# Designing a minibinder against a phasin family protein

The target is a phasin family protein from Bacteroidota.

Target sequence: MSFNIDAVVSDMASAIKDVTGSHWNKVKGTADQFLQNRKESLALIAELRITGELSEEKFKSRLQDEKLIAEAQLNALAVISKAIAQKAANAAIEVLEKAAKTALGSIL

Starting binder sequence: QMSEEEIKKEIRQAIRNMAERVLKLASSGVSSSKVRRLVRIVLRLFRRFRREMGEDDEEDRQLWLLLVRYIQ

A model of the two together, with the target as the first chain:
Amino acid sequence: MSFNIDAVVSDMASAIKDVTGSHWNKVKGTADQFLQNRKESLALIAELRITGELSEEKFKSRLQDEKLIAEAQLNALAVISKAIAQKAANAAIEVLEKAAKTALGSIL
Amino acid sequence: QMSEEEIKKEIRQAIRNMAERVLKLASSGVSSSKVRRLVRIVLRLFRRFRREMGEDDEEDRQLWLLLVRYIQ
Repeated sequence: MSFNIDAVVSDMASAIKDVTGSHWNKVKGTADQFLQNRKESLALIAELRITGELSEEKFKSRLQDEKLIAEAQLNALAVISKAIAQKAANAAIEVLEKAAKTALGSIL
Repeated sequence: QMSEEEIKKEIRQAIRNMAERVLKLASSGVSSSKVRRLVRIVLRLFRRFRREMGEDDEEDRQLWLLLVRYIQ
């Protein structure tokens, strides 16, 4: 079992799409830019969790940082409510969190 | 609350910790596909870190050079 950041990022985009619904066409550009700009940082955080080098507590702290970035960028569009921006950011980061937890320990 | 510099330092240390453990395994004379896979993972982590969060660092470069010889 290997961790594939490209597949995870695609699933993260789908999660944002599902939450934003009819507004997706207006937020897609910002969502894609967030994912492209943060892809390598997200991969670092996830892989260090998978290897056990980051504790669950530190992993969740780093994911919270990424949630706040995503939420702020989505909210700044003023196309969706702050609540929907937060829900979308949470849903996207939960995809990454689940993928890392599924892969946890597989490298050893 | 952690600054960007504190986060960078934490991640760099995590990568170095893994690199040192993998080096110990590789240098112990145990040659296996698992050890080579672990080396490739550490080299990828250093590459991602350098690209996203950091400049070249002498200690990181030394660990990189030591590890790279195990995947040739």

Every structure and every effect on binding described here comes from a computational prediction, and none has been measured.

## Round 1: I11D

The starting design is the first reference. In the binder's first helix, I11 rests against target L48 and is swapped for aspartate. The predicted effect is negative. The variant cannot be placed reliably on the target, probably because a short, charged side chain sheds its water at a cost that a leucine neighbor cannot repay.

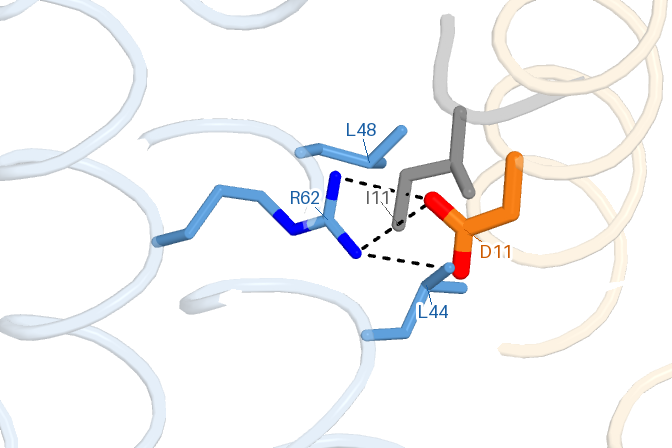
The I11D swap near target L44, L48 and R62, with the old side chain in gray, the new one in orange and target residues in blue. Only one of the repeated predictions is pictured each time, with dashes for its possible hydrogen bonds; some don't hold up in repeat predictions, and the text doesn't count them.

## Round 2: K34Y

K34, in the binder's second helix, touches the target's last residue, L108, and hydrogen bonds to its backbone. The tyrosine variant is a poorer predicted binder, and its placement is uncertain. A rigid ring may be unable to reach that backbone as a flexible lysine does.

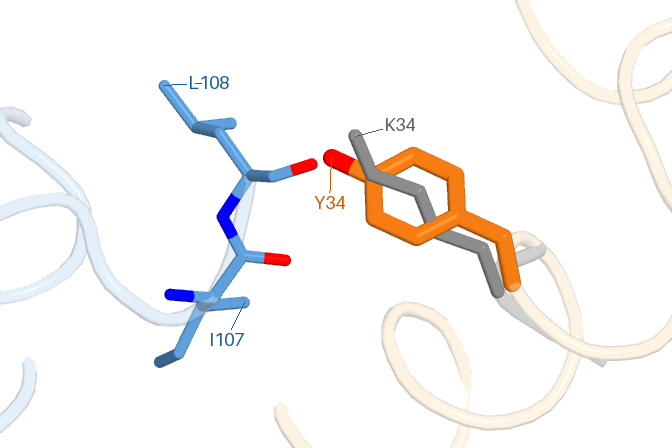
K34Y, laid onto the earlier design's pose, with target I107 and L108.

## Round 3: M18R

Binder M18, in the first helix, lies against target T51 and E53. Swapping it for arginine is predicted to be deleterious. No dependable binding geometry emerges, so the cause is unclear, though the nearby glutamate is evidently not enough to make a positive charge welcome.

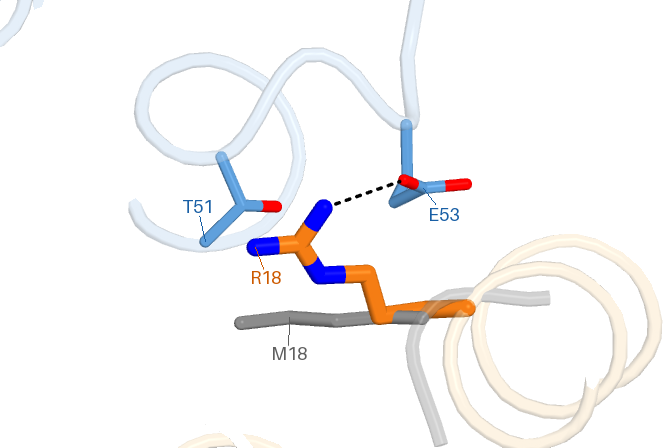
M18R beside target T51 and E53.

## Round 4: F49L

In the binder's second helix, F49 contacts target L44. With leucine in its place, the predicted effect is negative and the arrangement of the complex is in doubt. Both side chains are hydrophobic, which suggests that the size or flat face of the ring matters.

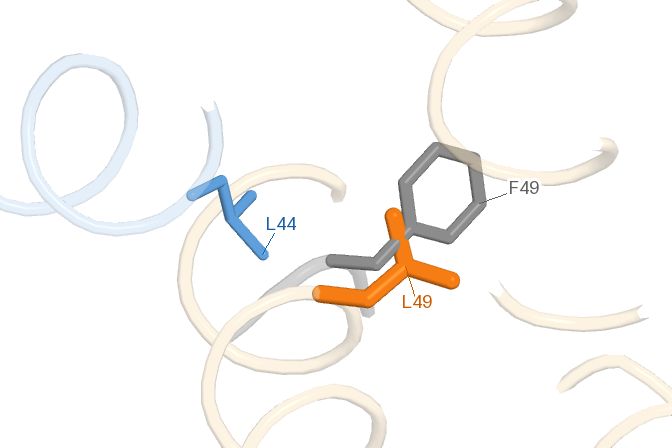
F49L next to target L44.

## Round 5: R21K

R21, in the binder's first helix, forms a salt bridge with target E53. The lysine variant is a better predicted binder and becomes the reference. K21 keeps the bridge, and elsewhere binder R51 comes to rest against target E40. Lysine may suit the spacing better, but such similar contacts do not clearly explain the gain.

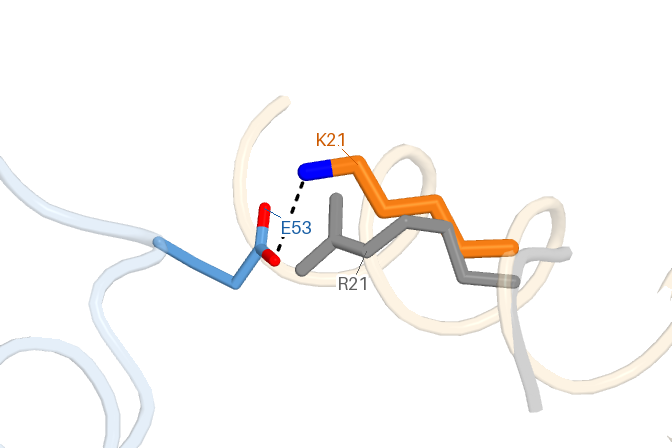
R21K with target E53.

## Round 6: R44E

This swap reverses the charge of binder R44, a second-helix residue paired with target E47. It is predicted to be neutral, and the reference keeps its arginine. The salt bridge disappears, and the new glutamate sits near the like charge of target E40. The bridge may contribute little, as often happens where water screens charges.

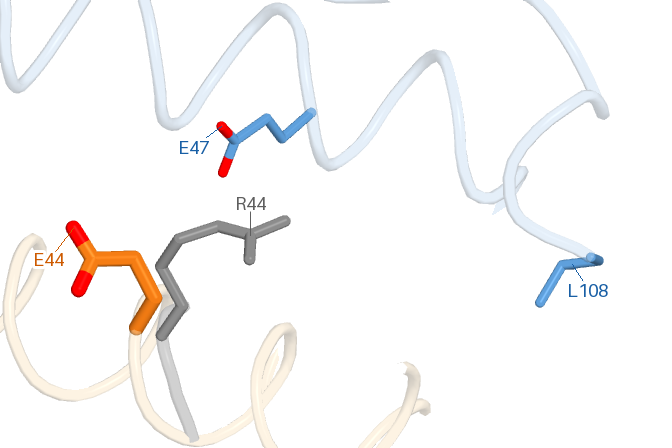
R44E with target E47 and L108.

## Round 7: N17Y

Binder N17, in the first helix, only grazes target E53. Tyrosine here has a strongly negative predicted effect and leaves the binder without a trustworthy position on the target. The ring might crowd the loop carrying E53, although the slight original contact does little to explain so large a loss.

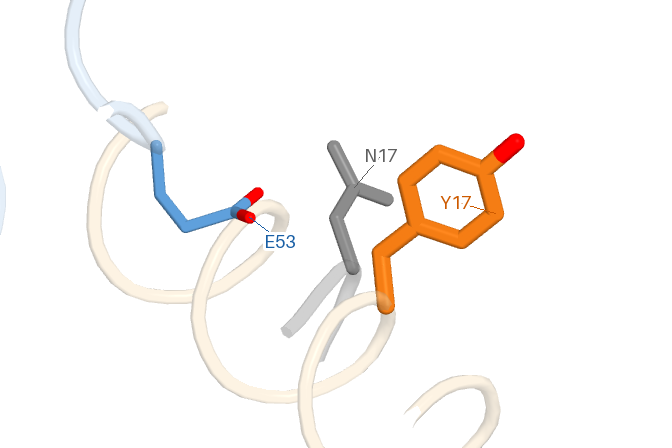
N17Y, laid onto the earlier design's pose, near target E53.

## Round 8: M18R

Arginine again replaces binder M18, which contacts target T51 and E53, this time with K21 present. The variant is a poorer predicted binder, and once more its placement is unreliable. The neighboring swap at position 21 has not made arginine acceptable.

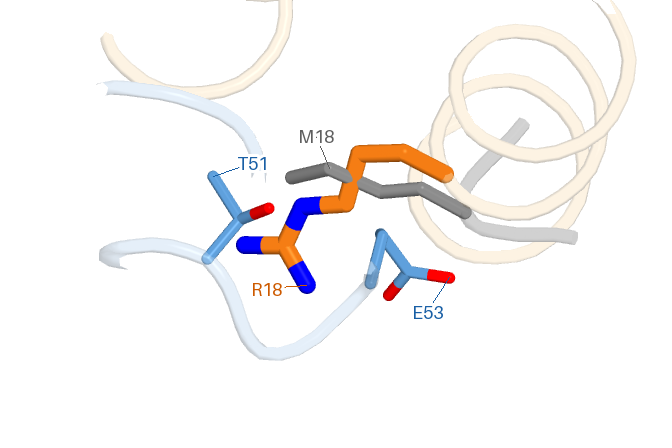
M18R in the K21 design, with target T51 and E53.

## Round 9: I7K

Early in the binder's first helix, I7 leans on target R62. Swapping it for lysine is predicted to be highly beneficial, and R21K/I7K becomes the reference. K7 still lies along R62, despite their like charges, and now forms a salt bridge with target D65. Binder I11 also gains contact with target L54. Lysine probably works because its hydrocarbon stem preserves the packing while its charged tip reaches the aspartate.

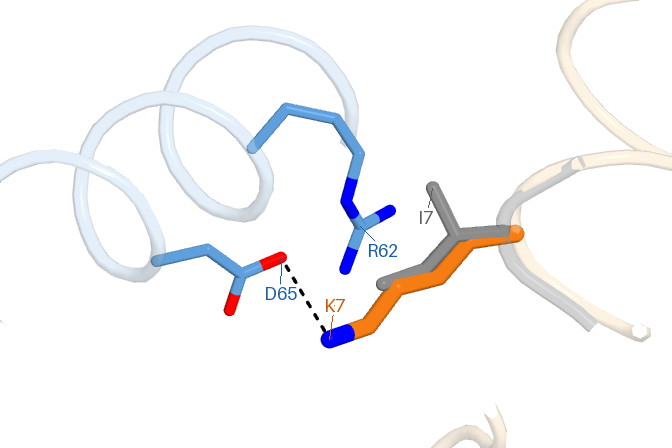
I7K with target R62 and D65.

## Round 10: K7Y

Binder K7, which runs along target R62 and pairs with D65, is swapped for tyrosine. The result is a much poorer predicted binder with no well-defined docking position. Aromatic rings can stack on arginine, but tyrosine cannot form the salt bridge, and that loss is a plausible cause.

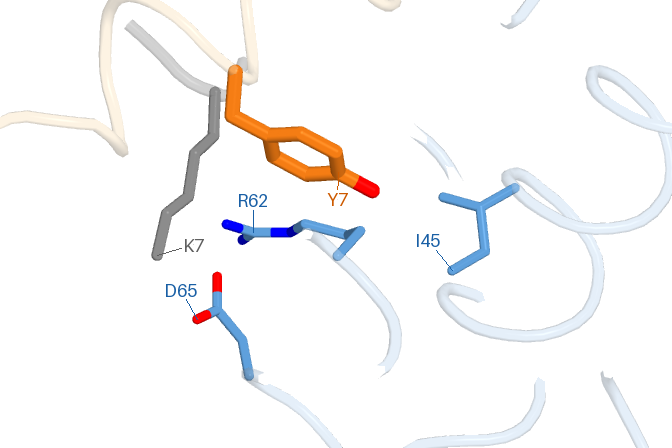
K7Y with target I45, R62 and D65.

## Round 11: L45N

L45, in the binder's second helix, nestles against target L44, E47 and L48. For asparagine, the predicted effect is negative. N45 reaches only L44, and binder R51 no longer rests on target E40. New contacts from binder I15 to target L44 and binder K34 to target L108 do not compensate. A polar amide is probably a poor cover for these leucines.

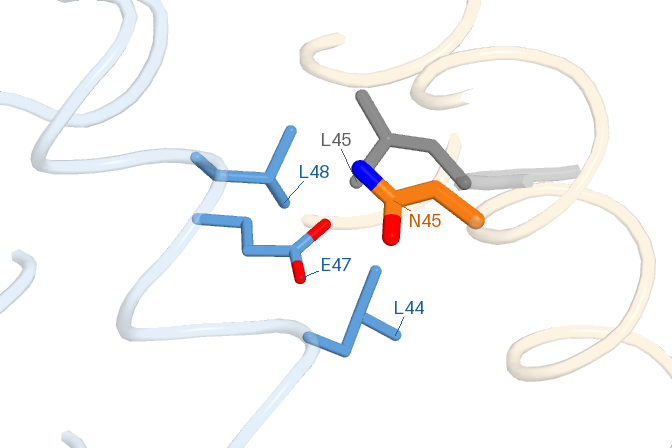
L45N with target L44, E47 and L48.

## Round 12: K7T

Threonine now replaces binder K7, the partner of target R62 and D65. The swap is predicted to be strongly deleterious. T7 scarcely reaches either residue, and amid other shifts binder I11 loses target L54 and binder R48 loses target L44. Together with the isoleucine and tyrosine results, this suggests that position 7 needs both reach and positive charge.

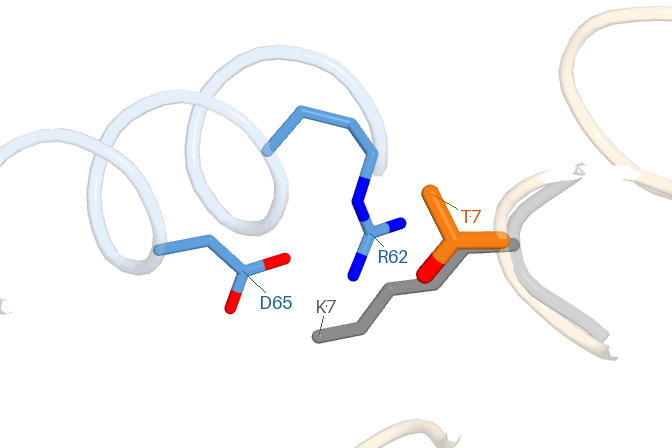
K7T with target R62 and D65.

## Round 13: E52T

In the reference, E52 of the binder's second helix touches target E40 and S41 and hydrogen bonds to the serine. The threonine variant is a much better predicted binder, making R21K/I7K/E52T the reference. T52 keeps contact with both residues but gives up the hydrogen bond. Binder R37 gains a hydrogen bond to the backbone of target I107, while binder L45 draws away from target L44 and E47. Removing a negative charge beside E40 probably outweighs these losses.

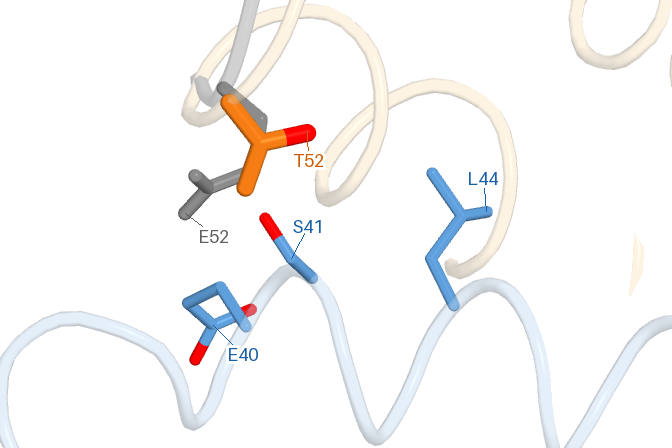
E52T with target E40, S41 and L44.

## Round 14: A14L

Binder A14, in the first helix, sits against target L48 and E53. Enlarging it to leucine has a large negative predicted effect. L14 keeps both neighbors and adds target L54, but binder I11 loses L54, and the hydrogen bond from binder R37 to target I107 disappears. The extra bulk probably wedges a close-fitting interface out of position.

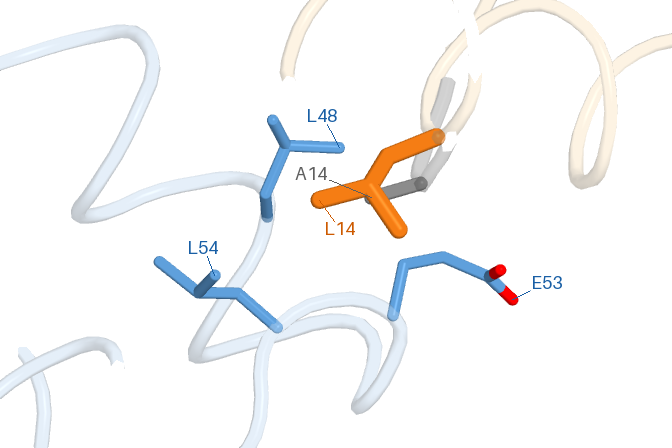
A14L with target L48, E53 and L54.

## Round 15: M18R

Binder M18, still against target T51 and E53, is swapped for arginine in the current reference. This is predicted to be deleterious. Here the contacts can be read: R18 keeps both neighbors and forms a salt bridge with E53, but binder R37 and I41 lose their hold on target I107. The bridge may add little because binder K21 already pairs with E53. In all three backgrounds, the predictions prefer uncharged methionine.

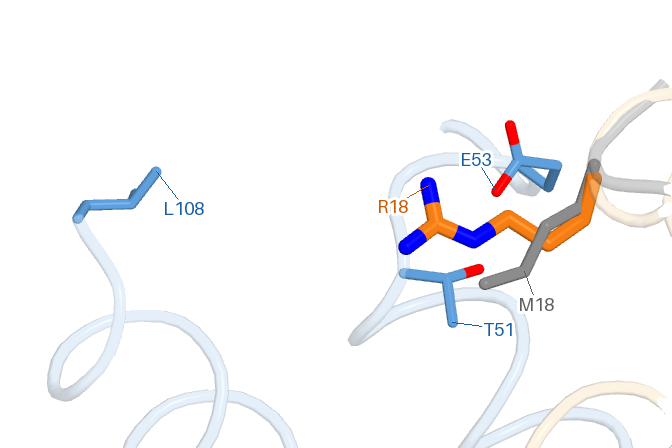
M18R with target T51, E53 and L108.

## Round 16: L38W

L38, in the binder's second helix, makes only glancing contact with target L108. With tryptophan, the design is a poorer predicted binder. W38 merely brushes target I107, and binder R37 loses its hydrogen bond to that residue, although binder L45 regains target L44. The large ring seems to disturb the target's tail without finding a place to pack.

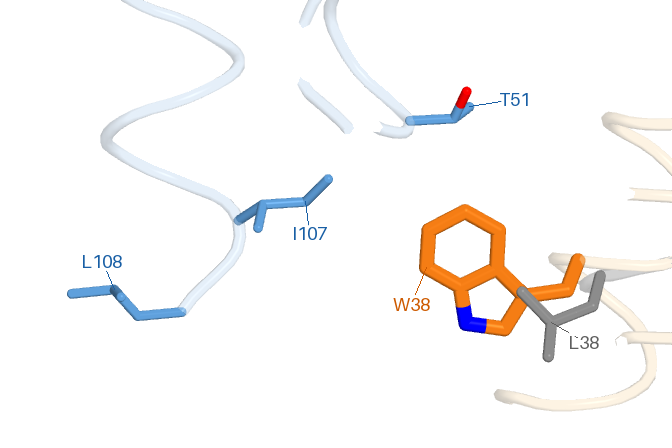
L38W with target T51, I107 and L108.

## Round 17: L45Y

Binder L45, which now rests on target L48, is swapped for tyrosine. The predicted effect is strongly negative, and the complex cannot be modelled with confidence. Since the smaller, polar asparagine also fared poorly, the site probably calls for a nonpolar side chain of about leucine's size.

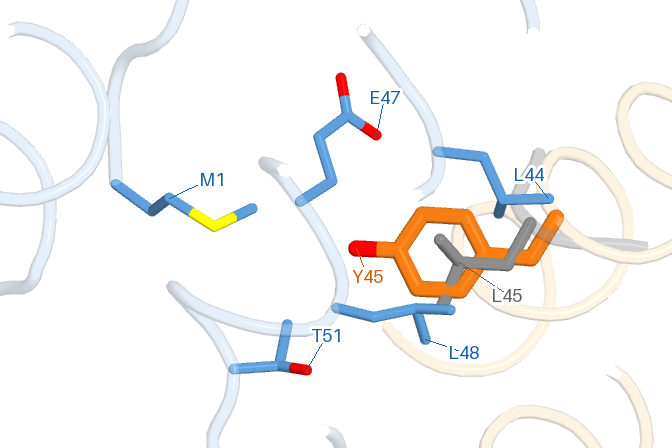
L45Y with target M1, L44, E47, L48 and T51.

## What the target wants from a binder

The best design carries I7K/R21K/E52T. It is a much better predicted binder than the starting design, and its interface is modelled with confidence.

Final binder sequence: QMSEEEKKKEIRQAIRNMAEKVLKLASSGVSSSKVRRLVRIVLRLFRRFRRTMGEDDEEDRQLWLLLVRYIQ

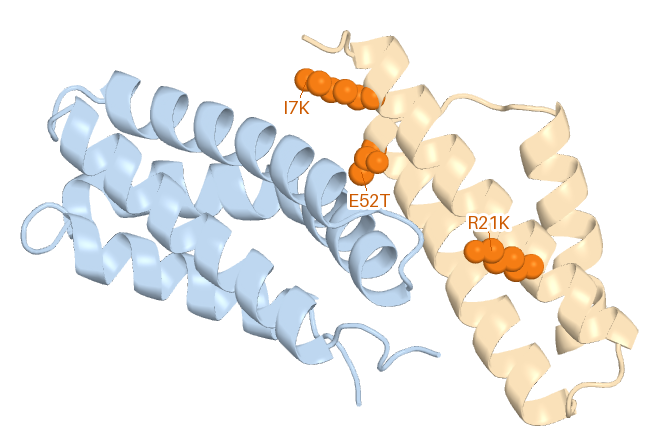
The final complex, with the target in pale blue, the binder in pale orange and the side chains that differ from the start as orange spheres.

The predictions favor a closely fitted hydrophobic center over target L44, L48 and L54, supplied by binder I11, A14, I15, L45 and F49. Among the residues tried, they prefer isoleucine at 11, small alanine at 14, leucine at 45 and aromatic phenylalanine at 49, with uncharged methionine at 18 against target T51 and E53.

Around this center, they favor long lysines at binder positions 7 and 21, reaching target D65 and E53, and a small neutral threonine at 52 beside target E40. Binder E10 pairs with target K58 and R62, and binder R48 with target E40 and E47, though neither was varied. The charge at binder position 44 appears to matter little. Binder R37 and I41 hold the target's tail at I107.

The predictions argue against charged or polar side chains at binder positions 11, 18 and 45, and against bulky replacements at 14, 17, 34, 38 and 45. An added contact or salt bridge is not enough when it comes at the expense of the fit elsewhere.